Biochemist: Which surface of the target does this nanobody cover?

Structural biologist: A patch of helices and neighbouring loops, with a little strand, on the archaeal small ribosomal subunit protein uS9. It mixes hydrophobic side chains, charged groups and exposed backbone.

Biochemist: The target sequence is: MSQTLSDKIKIVVSSGKRKTSIARAVIKPGIGRVWINNVPVEFIQFELAKMKILEPLLLIGDLAKTVDIRVNVHGGGYMSQAEAVRIAIARGLVEFFNSDEVKSLFKEYDRHMLSGDPRQTEPKKWGRYSARRRWQKSYR

The starting nanobody is: EVQLVESGGGLVQAGGSLRLSCVASGITDWDDVNAWYRQPPGNERDWVATIADRRTFYADSVKGRFTVSRDNAKNTLYLQMNSLEPEDTATYYCWDTRYEIWGQGTLVTVSS

The two are predicted to dock like this:
């Protein structure tokens, strides 16, 4: 079993967080297919969320046609999930292509595209069930 | 049946140049989005360059030294590699998005 690494195609695993939403993306060579929670992205009905998810792909254009992306996301509402997914995809694409040009393109478009959300909604760390300690501005 | 065959690899000294070719057979008018990847010994296959229509994209490690191009009349994708360094040693593969296929690879060894 000692030769598995030398034959492996590069696979990138990345994460993104927005408010209480957590996304994990897996990126590998492919033909431009994108799934969110096992649903092809083109079938997402909420257009604002779909467009937010597609932003990093549209920004890199034809490069997106050379990878397949699978994202699992949970927590939060539709738009915070879409933002977490966008961050996961953007971070993964920067790592997959190992390109400062891609990184700069994302940063110039939106300062939040590569940023994790440092929100304090991690109840497991400091003892809680935690919904009661939500940000007072959670309706934004 | 569509197949991709890479060629042009070999042993070259650092600072040298090589031109890789990837010929697609079983198709006409090969004008898809195509890419070169490379797999260094003991590492994963990693992206090198992509060509789509008139646009080209390069990994930072090869930008300025490598040039990807395509001759659609010959169904051939090229990678011109200049100023080669030992870290460029790898098996180079071409990738086609229309048929989702790889070539079998061509070995490039750059000696110091």
């Amino acid at each position: 079993m000692s030769q598995t690494l030398s034959d492996k195609i590069k696979i990138v695993v990345s994460s993104g967080k927005r408010k209480t939403s957590i996304a994990r993306a897996v990126i590998k060579p492919g033909i431009g297919r994108v799934w969110i929670n096992n649903v092809p992205v083109e079938f997402i009905q909420f257009e604002l969320a779909k467009m937010k998810i597609l932003e990093p792909l549209l920004l890199i254009g034809d490069l997106a046609k050379t990878v397949d992306i699978r994202v699992n996301v949970h927590g939060g509402g539709y738009m915070s999930q879409a933002e977490a997914v966008r961050i996961a995809i953007a971070r993964g694409l920067v790592e997959f292509f190992n390109s400062d040009e891609v990184k700069s393109l994302f940063k110039e478009y939106d300062r939040h595209m590569l940023s994790g959300d440092p929100r304090q909604t991690e109840p497991k760390k400091w003892g809680r069930y935690s919904a009661r300690r939500r940000w007072q501005k959670s309706y934004r | 049946e569509v197949q991709l065959v890479e060629s042009g690899g070999g042993l070259v000294q650092a600072g040298g140049s090589l031109r890789l070719s990837c010929v697609a057979s079983g198709i006409t008018d090969w004008d898809d989005v195509n890419a070169w990847y490379r797999q260094p010994p003991g590492n994963e296959r990693d992206w090198v360059a992509t060509i789509a229509d008139r646009r080209t994209f390069y990994a930072d490690s090869v930008k300025g030294r490598f040039t990807v191009s395509r001759d659609n009349a010959k169904n051939t994708l090229y990678l011109q590699m200049n100023s080669l360094e030992p870290e460029d040693t790898a098996t180079y593969y071409c990738w086609d998005t229309r048929y989702e296929i790889w070539g079998q690879g061509t070995l490039v060894t750059v000696s110091s």

How should I read the comparisons?

Structural biologist: All structures and outcomes here come from computation, with nothing measured experimentally. Each variant is compared with the baseline, the best design so far. Numbering runs sequentially along each chain and follows no antibody scheme.

Biochemist: What is the predicted effect on binding of swapping the binder's Thr50 to Arg and Thr97 to Ser?

Structural biologist: Strongly negative. In the baseline, Thr50 in CDR2 rests against target Leu63, and Thr97 in CDR3 against target Thr66. The variant cannot be placed reliably on the target. A long, charged arginine may suit the leucine poorly, but the two swaps cannot be judged separately.

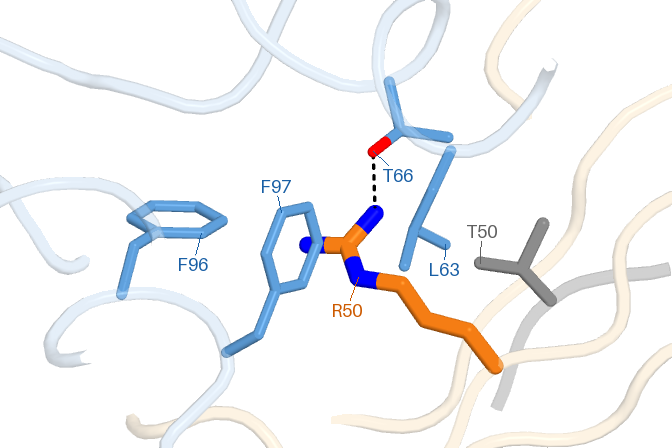
Binder Thr50 to Arg near target Leu63, Thr66, Phe96 and Phe97, with the old side chain gray, the new one orange and target residues blue. In every panel, a dashed line is a polar contact in that particular model; the text counts only contacts that most of the models share.

Biochemist: How does Ala52 to Val rank against the baseline?

Structural biologist: Far below it in predicted binding. This CDR2 alanine lies against target Asp62, and with valine no convincing complex emerges. I infer that there is too little room for a branched side chain.

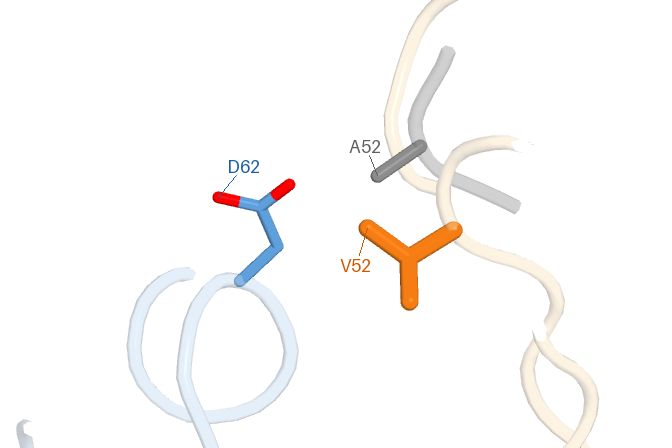
Binder Ala52 to Val beside target Asp62.

Biochemist: Would Phe57 to Ile be worth keeping?

Structural biologist: No, predicted binding declines. Either side chain at this CDR2 position meets target Leu63, but the variant loses the hydrogen bond from binder Trp95 to the backbone of target Gly30. A broad aromatic ring may seat the nanobody better than isoleucine does.

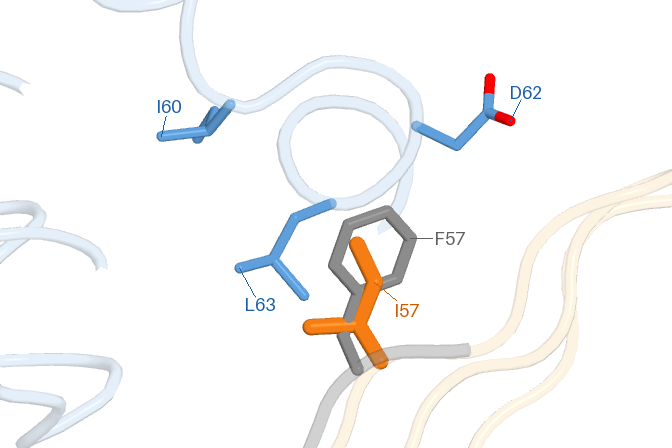
Binder Phe57 to Ile with target Ile60, Asp62 and Leu63.

Biochemist: If Thr97 to Met and Glu100 to Trp were the only differences, would binding stay the same?

Structural biologist: No, it is predicted to fall sharply. Binder Glu100, in CDR3, lies against target Ile31 and forms a salt bridge with target Arg33, though it also sits near the like charge of target Asp68. Tryptophan cannot make that bridge, and methionine adds length beside target Thr66. The variant has no dependable binding mode, and either swap could be responsible.

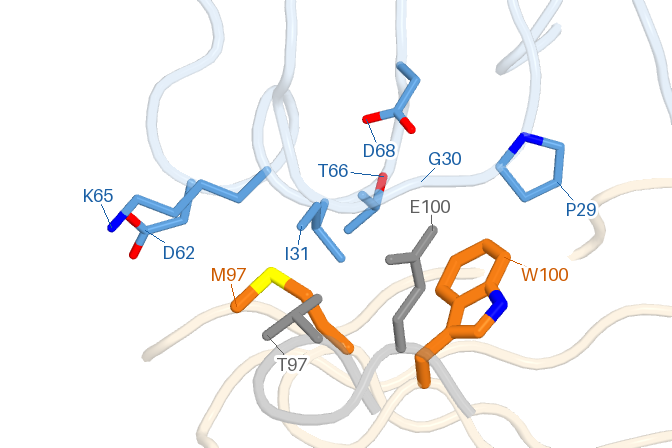
Binder Glu100 to Trp and Thr97 to Met, with target residues including Ile31, Thr66 and Asp68.

Biochemist: Does Thr97 to Ile alone make the binder stickier?

Structural biologist: No, much less sticky in the prediction, and its placement becomes uncertain. Isoleucine keeps threonine's branching but is larger and has no hydroxyl. Either difference might disturb the fit against target Thr66.

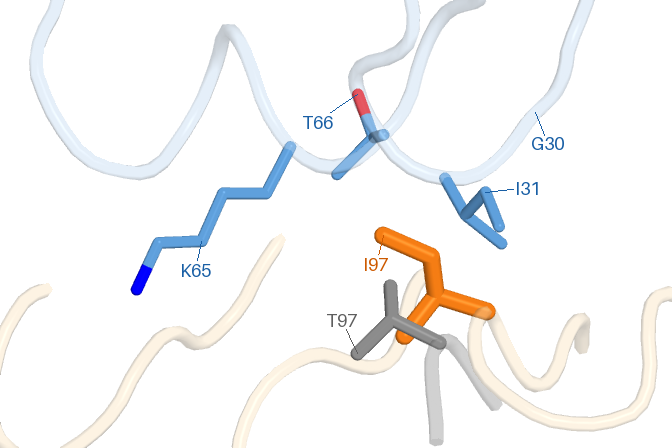
Binder Thr97 to Ile amid target Gly30, Ile31, Lys65 and Thr66.

Biochemist: What is the effect of Val33 to Gln together with Phe57 to Leu?

Structural biologist: Strongly negative, as computed. Binder Val33, in CDR1, only grazes target Asp62, Lys65 and Thr66. Glutamine brings a longer, polar side chain there, while leucine removes the ring next to target Leu63. No reliable complex is available to examine, and I cannot divide the blame.

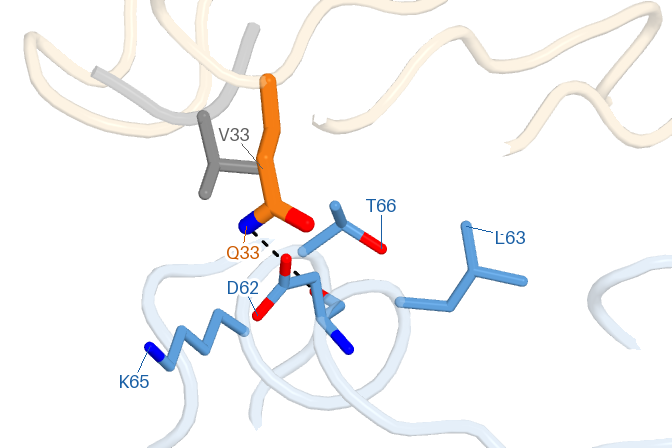
Binder Val33 to Gln near target Asp62, Leu63, Lys65 and Thr66.

Biochemist: Where does Trp95 to Gln rank?

Structural biologist: Below the baseline in modelled binding. Glutamine at this CDR3 position keeps the hydrogen bond to the backbone of target Gly30 but loses the ring's close fit against that residue. Binder Val33 gains contact with target Asp62, apparently without compensating. This suggests that tryptophan's flat surface matters as well as its hydrogen bond.

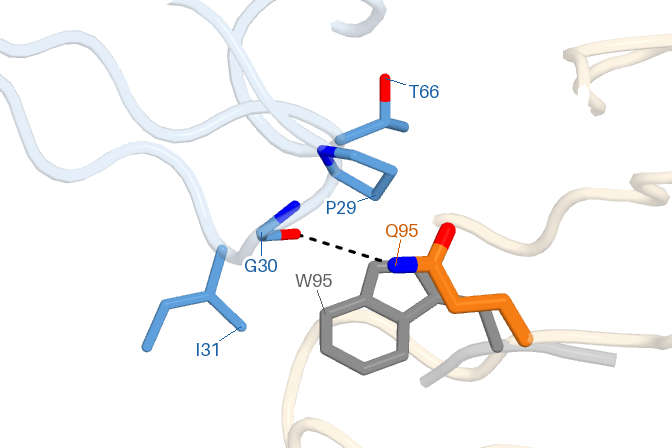
Binder Trp95 to Gln with target Pro29, Gly30, Ile31 and Thr66.

Biochemist: Is Asp53 to Glu worth adopting?

Structural biologist: Yes, predicted binding improves, and this becomes the baseline. The swap lengthens a CDR2 side chain while keeping its negative charge. Neither residue makes a consistent contact with the target, so the contacts do not explain the gain.

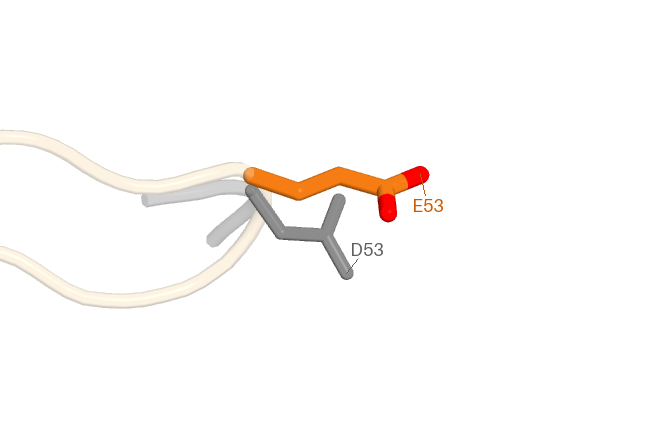
Binder Asp53 to Glu, with no target residue near enough to draw.

Biochemist: With Glu53 in place, would Thr97 to Val leave binding unchanged?

Structural biologist: No, it is expected to drop steeply. Valine keeps the contact with target Thr66 and adds target Ile31 and Lys65. Binder Arg55 gains a salt bridge to target Glu101, and binder Asp60 a backbone hydrogen bond to target Asn98, while binder Val33 loses touch with target Lys65. Those contacts hardly explain such a drop. Since valine is nearly threonine's shape, I suspect the hydroxyl matters.

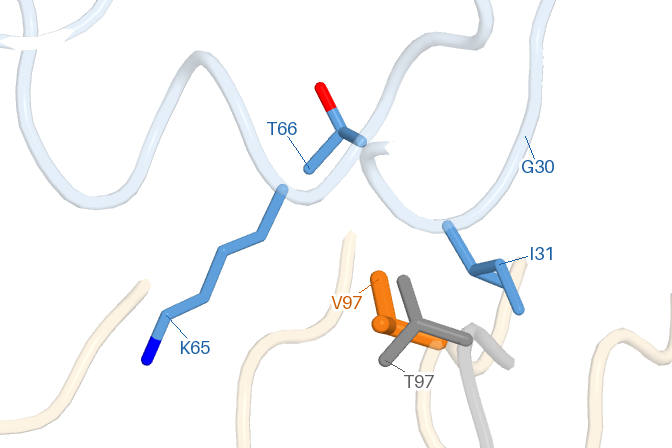
Binder Thr97 to Val among target Gly30, Ile31, Lys65 and Thr66.

Biochemist: Do Val33 to Glu and Thr50 to Lys make it stickier?

Structural biologist: No, far less sticky by prediction, with no trustworthy arrangement of the complex. In this baseline, binder Val33 touches target Asp62 and Lys65, and binder Thr50 touches target Leu63. Glutamate might be repelled by the aspartate, or lysine might bury a charge against the leucine, but neither effect is isolated.

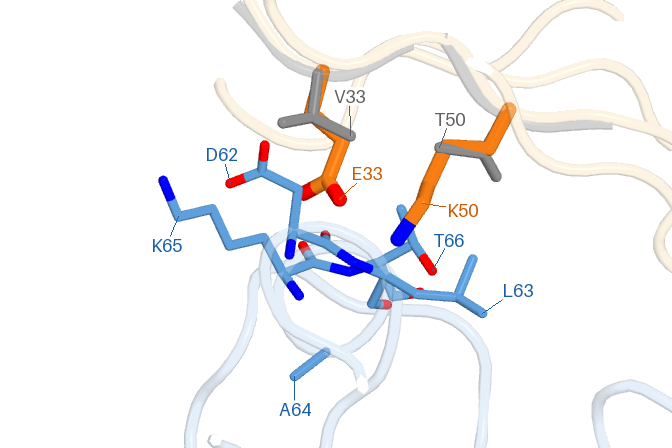
Binder Val33 to Glu and Thr50 to Lys, overlaid on the earlier design's pose, with target Asp62 through Thr66.

Biochemist: What effect does Thr97 to Asn have?

Structural biologist: A strongly negative one on computed binding. The model no longer settles on a position for the nanobody. Asparagine is polar, so polarity alone seems insufficient beside target Thr66. Taken with isoleucine and valine, it suggests that the site needs threonine's combination of compact shape and hydroxyl.

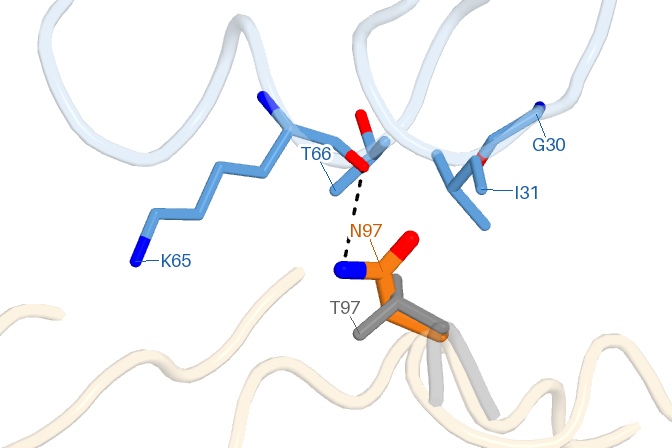
Binder Thr97 to Asn near target Gly30, Ile31, Lys65 and Thr66.

Biochemist: How does a variant with Val33 to Pro and Phe57 to Trp rank?

Structural biologist: Above the baseline in predicted binding, so both swaps carry forward. Where phenylalanine meets target Leu63, tryptophan also reaches target Ile60, Glu101, Val102 and Leu105. Binder Arg55 gains a salt bridge to that glutamate. Proline keeps valine's contact with target Lys65, though not with target Asp62. Spreading a larger ring over a mostly hydrophobic helical surface is a plausible cause, but proline could also help by stiffening CDR1, so the credit belongs to the pair.

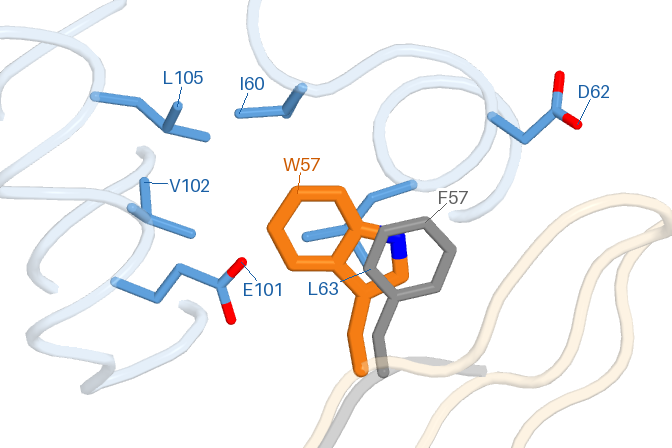
Binder Phe57 to Trp with target Ile60, Asp62, Leu63, Glu101, Val102 and Leu105.

Biochemist: Would Glu53 to His be worth keeping?

Structural biologist: No, modelled binding declines. Glutamate only brushes target Asp62, whereas histidine forms a hydrogen bond to it, and binder Thr97 gains contact with target Ile31. However, binder Pro33 and Trp47 lose their respective contacts with target Lys65 and Leu63, and binder Trp95 loses its hydrogen bond to target Gly30. The new bond may come at the cost of the wider fit.

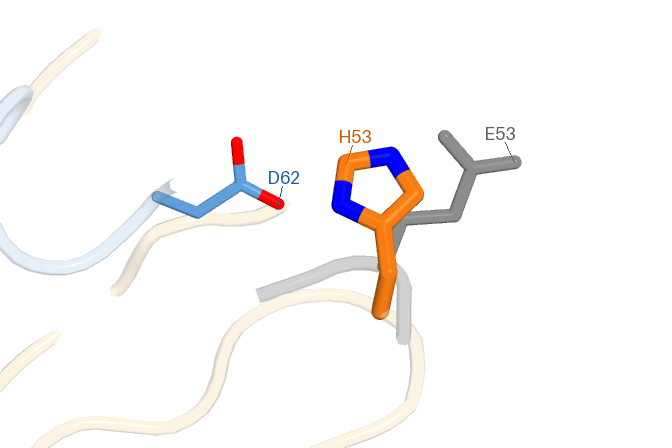
Binder Glu53 to His beside target Asp62.

Biochemist: If Ala52 to Gly were the only difference, would binding remain the same?

Structural biologist: No, it is predicted to increase, and Gly52 joins the baseline. Without the methyl group, this position scarcely meets target Asp62. Binder Glu53 now makes a backbone hydrogen bond with that aspartate, despite their like charges coming close, and binder Thr97 gains contact with target Ile31. Glycine may let the loop approach more closely, which also fits the poor result with valine here.

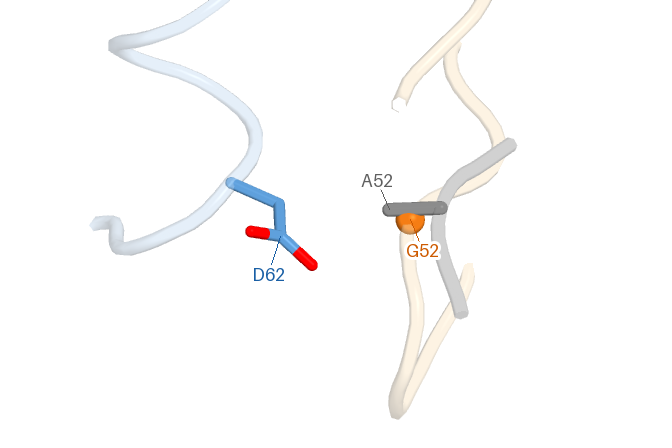
Binder Ala52 to Gly next to target Asp62.

Biochemist: Does Tyr58 to Ser make the binder stickier?

Structural biologist: No, it is about equally sticky in the prediction, so tyrosine stays. Both residues at this CDR2 position merely skim target Ser99, and the ring seems to contribute little to the interface.

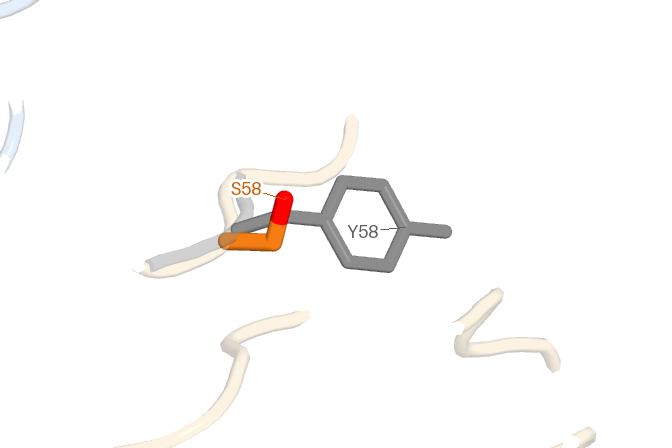
Binder Tyr58 to Ser, with no target residue close enough to show.

Biochemist: What is the predicted effect of Arg55 to His?

Structural biologist: Neutral. This CDR2 arginine forms a salt bridge with target Glu101, while histidine lies against the same glutamate and makes a hydrogen bond to it. One polar interaction appears to substitute for the other. The baseline keeps arginine.

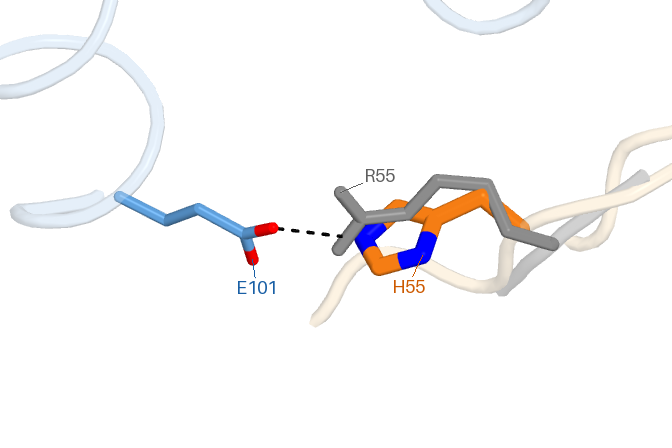
Binder Arg55 to His beside target Glu101.

Biochemist: Where does Thr50 to Tyr with Glu100 to Gln rank?

Structural biologist: Far below the baseline in computed binding, and without a credible docked structure. Tyrosine could crowd target Leu63, while glutamine gives up the charge that pairs with target Arg33. Either or both could account for the loss.

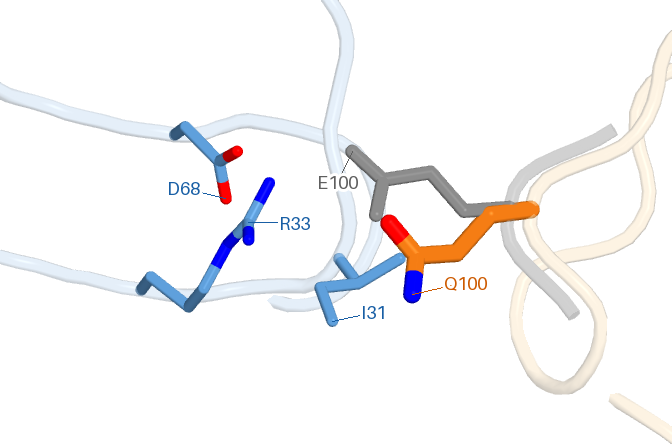
Binder Glu100 to Gln with target Ile31, Arg33 and Asp68.

Biochemist: Is Tyr58 to Phe worth adopting?

Structural biologist: Not especially; predicted binding barely changes, and the baseline stands. With or without the hydroxyl, the residue makes only glancing contact with target Ser99. As with serine, that points to a tolerant position at the edge of the interface.

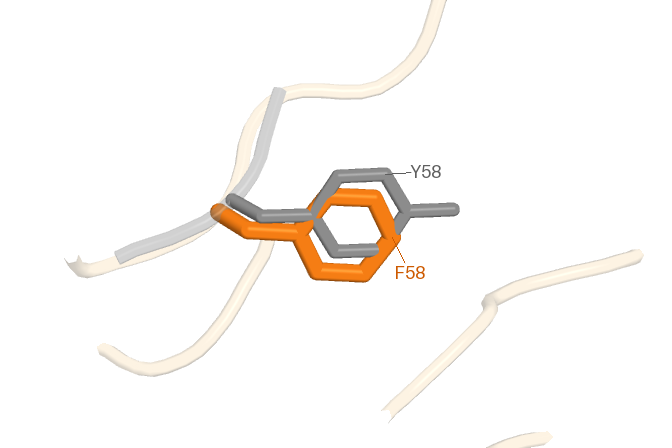
Binder Tyr58 to Phe, with no target residue within drawing range.

Biochemist: Which design comes out best overall?

Structural biologist: The one carrying Val33 to Pro, Ala52 to Gly, Asp53 to Glu and Phe57 to Trp. Its predicted binding is far better than the starting nanobody's, and its interface is modelled with confidence.

Its sequence is: EVQLVESGGGLVQAGGSLRLSCVASGITDWDDPNAWYRQPPGNERDWVATIGERRTWYADSVKGRFTVSRDNAKNTLYLQMNSLEPEDTATYYCWDTRYEIWGQGTLVTVSS

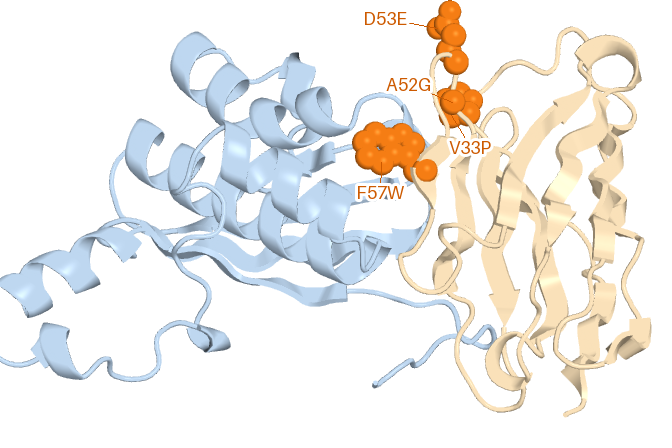
The whole final complex, with the target pale blue, the binder pale orange and the side chains that differ from the start as orange spheres.

Biochemist: So what does this target want from a binder?

Structural biologist: The predictions favor large aromatic side chains at binder positions 57 and 95. Trp57 covers the target's helical patch around Ile60, Leu63, Val102 and Leu105, although its gain is shared with binder Pro33, which in the best design touches target Asp62 and Lys65. Binder Trp95 covers target Pro29 and Gly30 and bonds to the backbone there.

Other binder positions favor small residues: glycine at 52 beside target Asp62, and threonine at 97 against target Ile31 and Thr66. Glutamate is preferred at binder position 53, and either arginine or histidine at 55 can partner target Glu101. Binder position 58 accepts tyrosine, serine or phenylalanine. The predictions also favor keeping binder Thr50 against target Leu63 and binder Glu100 paired with target Arg33, though that evidence comes only from double swaps.

The framework carries much of the remaining modelled interface, untested by any swap. Binder Glu44, Arg45 and Asp46 engage target Lys8 through Lys10, with backbone hydrogen bonds and a salt bridge. Binder Tyr37, Trp47 and Trp102 cover hydrophobic target residues, and binder Asp60 and Lys63 meet target Asn98 through Glu101.

The things to avoid in the binder are bulk at 52, loss of the ring at 57 or 95, replacement of Thr97 and, more tentatively, large or charged residues at 50 and long polar ones at 33. The predictions favor a good fit across the whole interface, and an added contact does not guarantee one.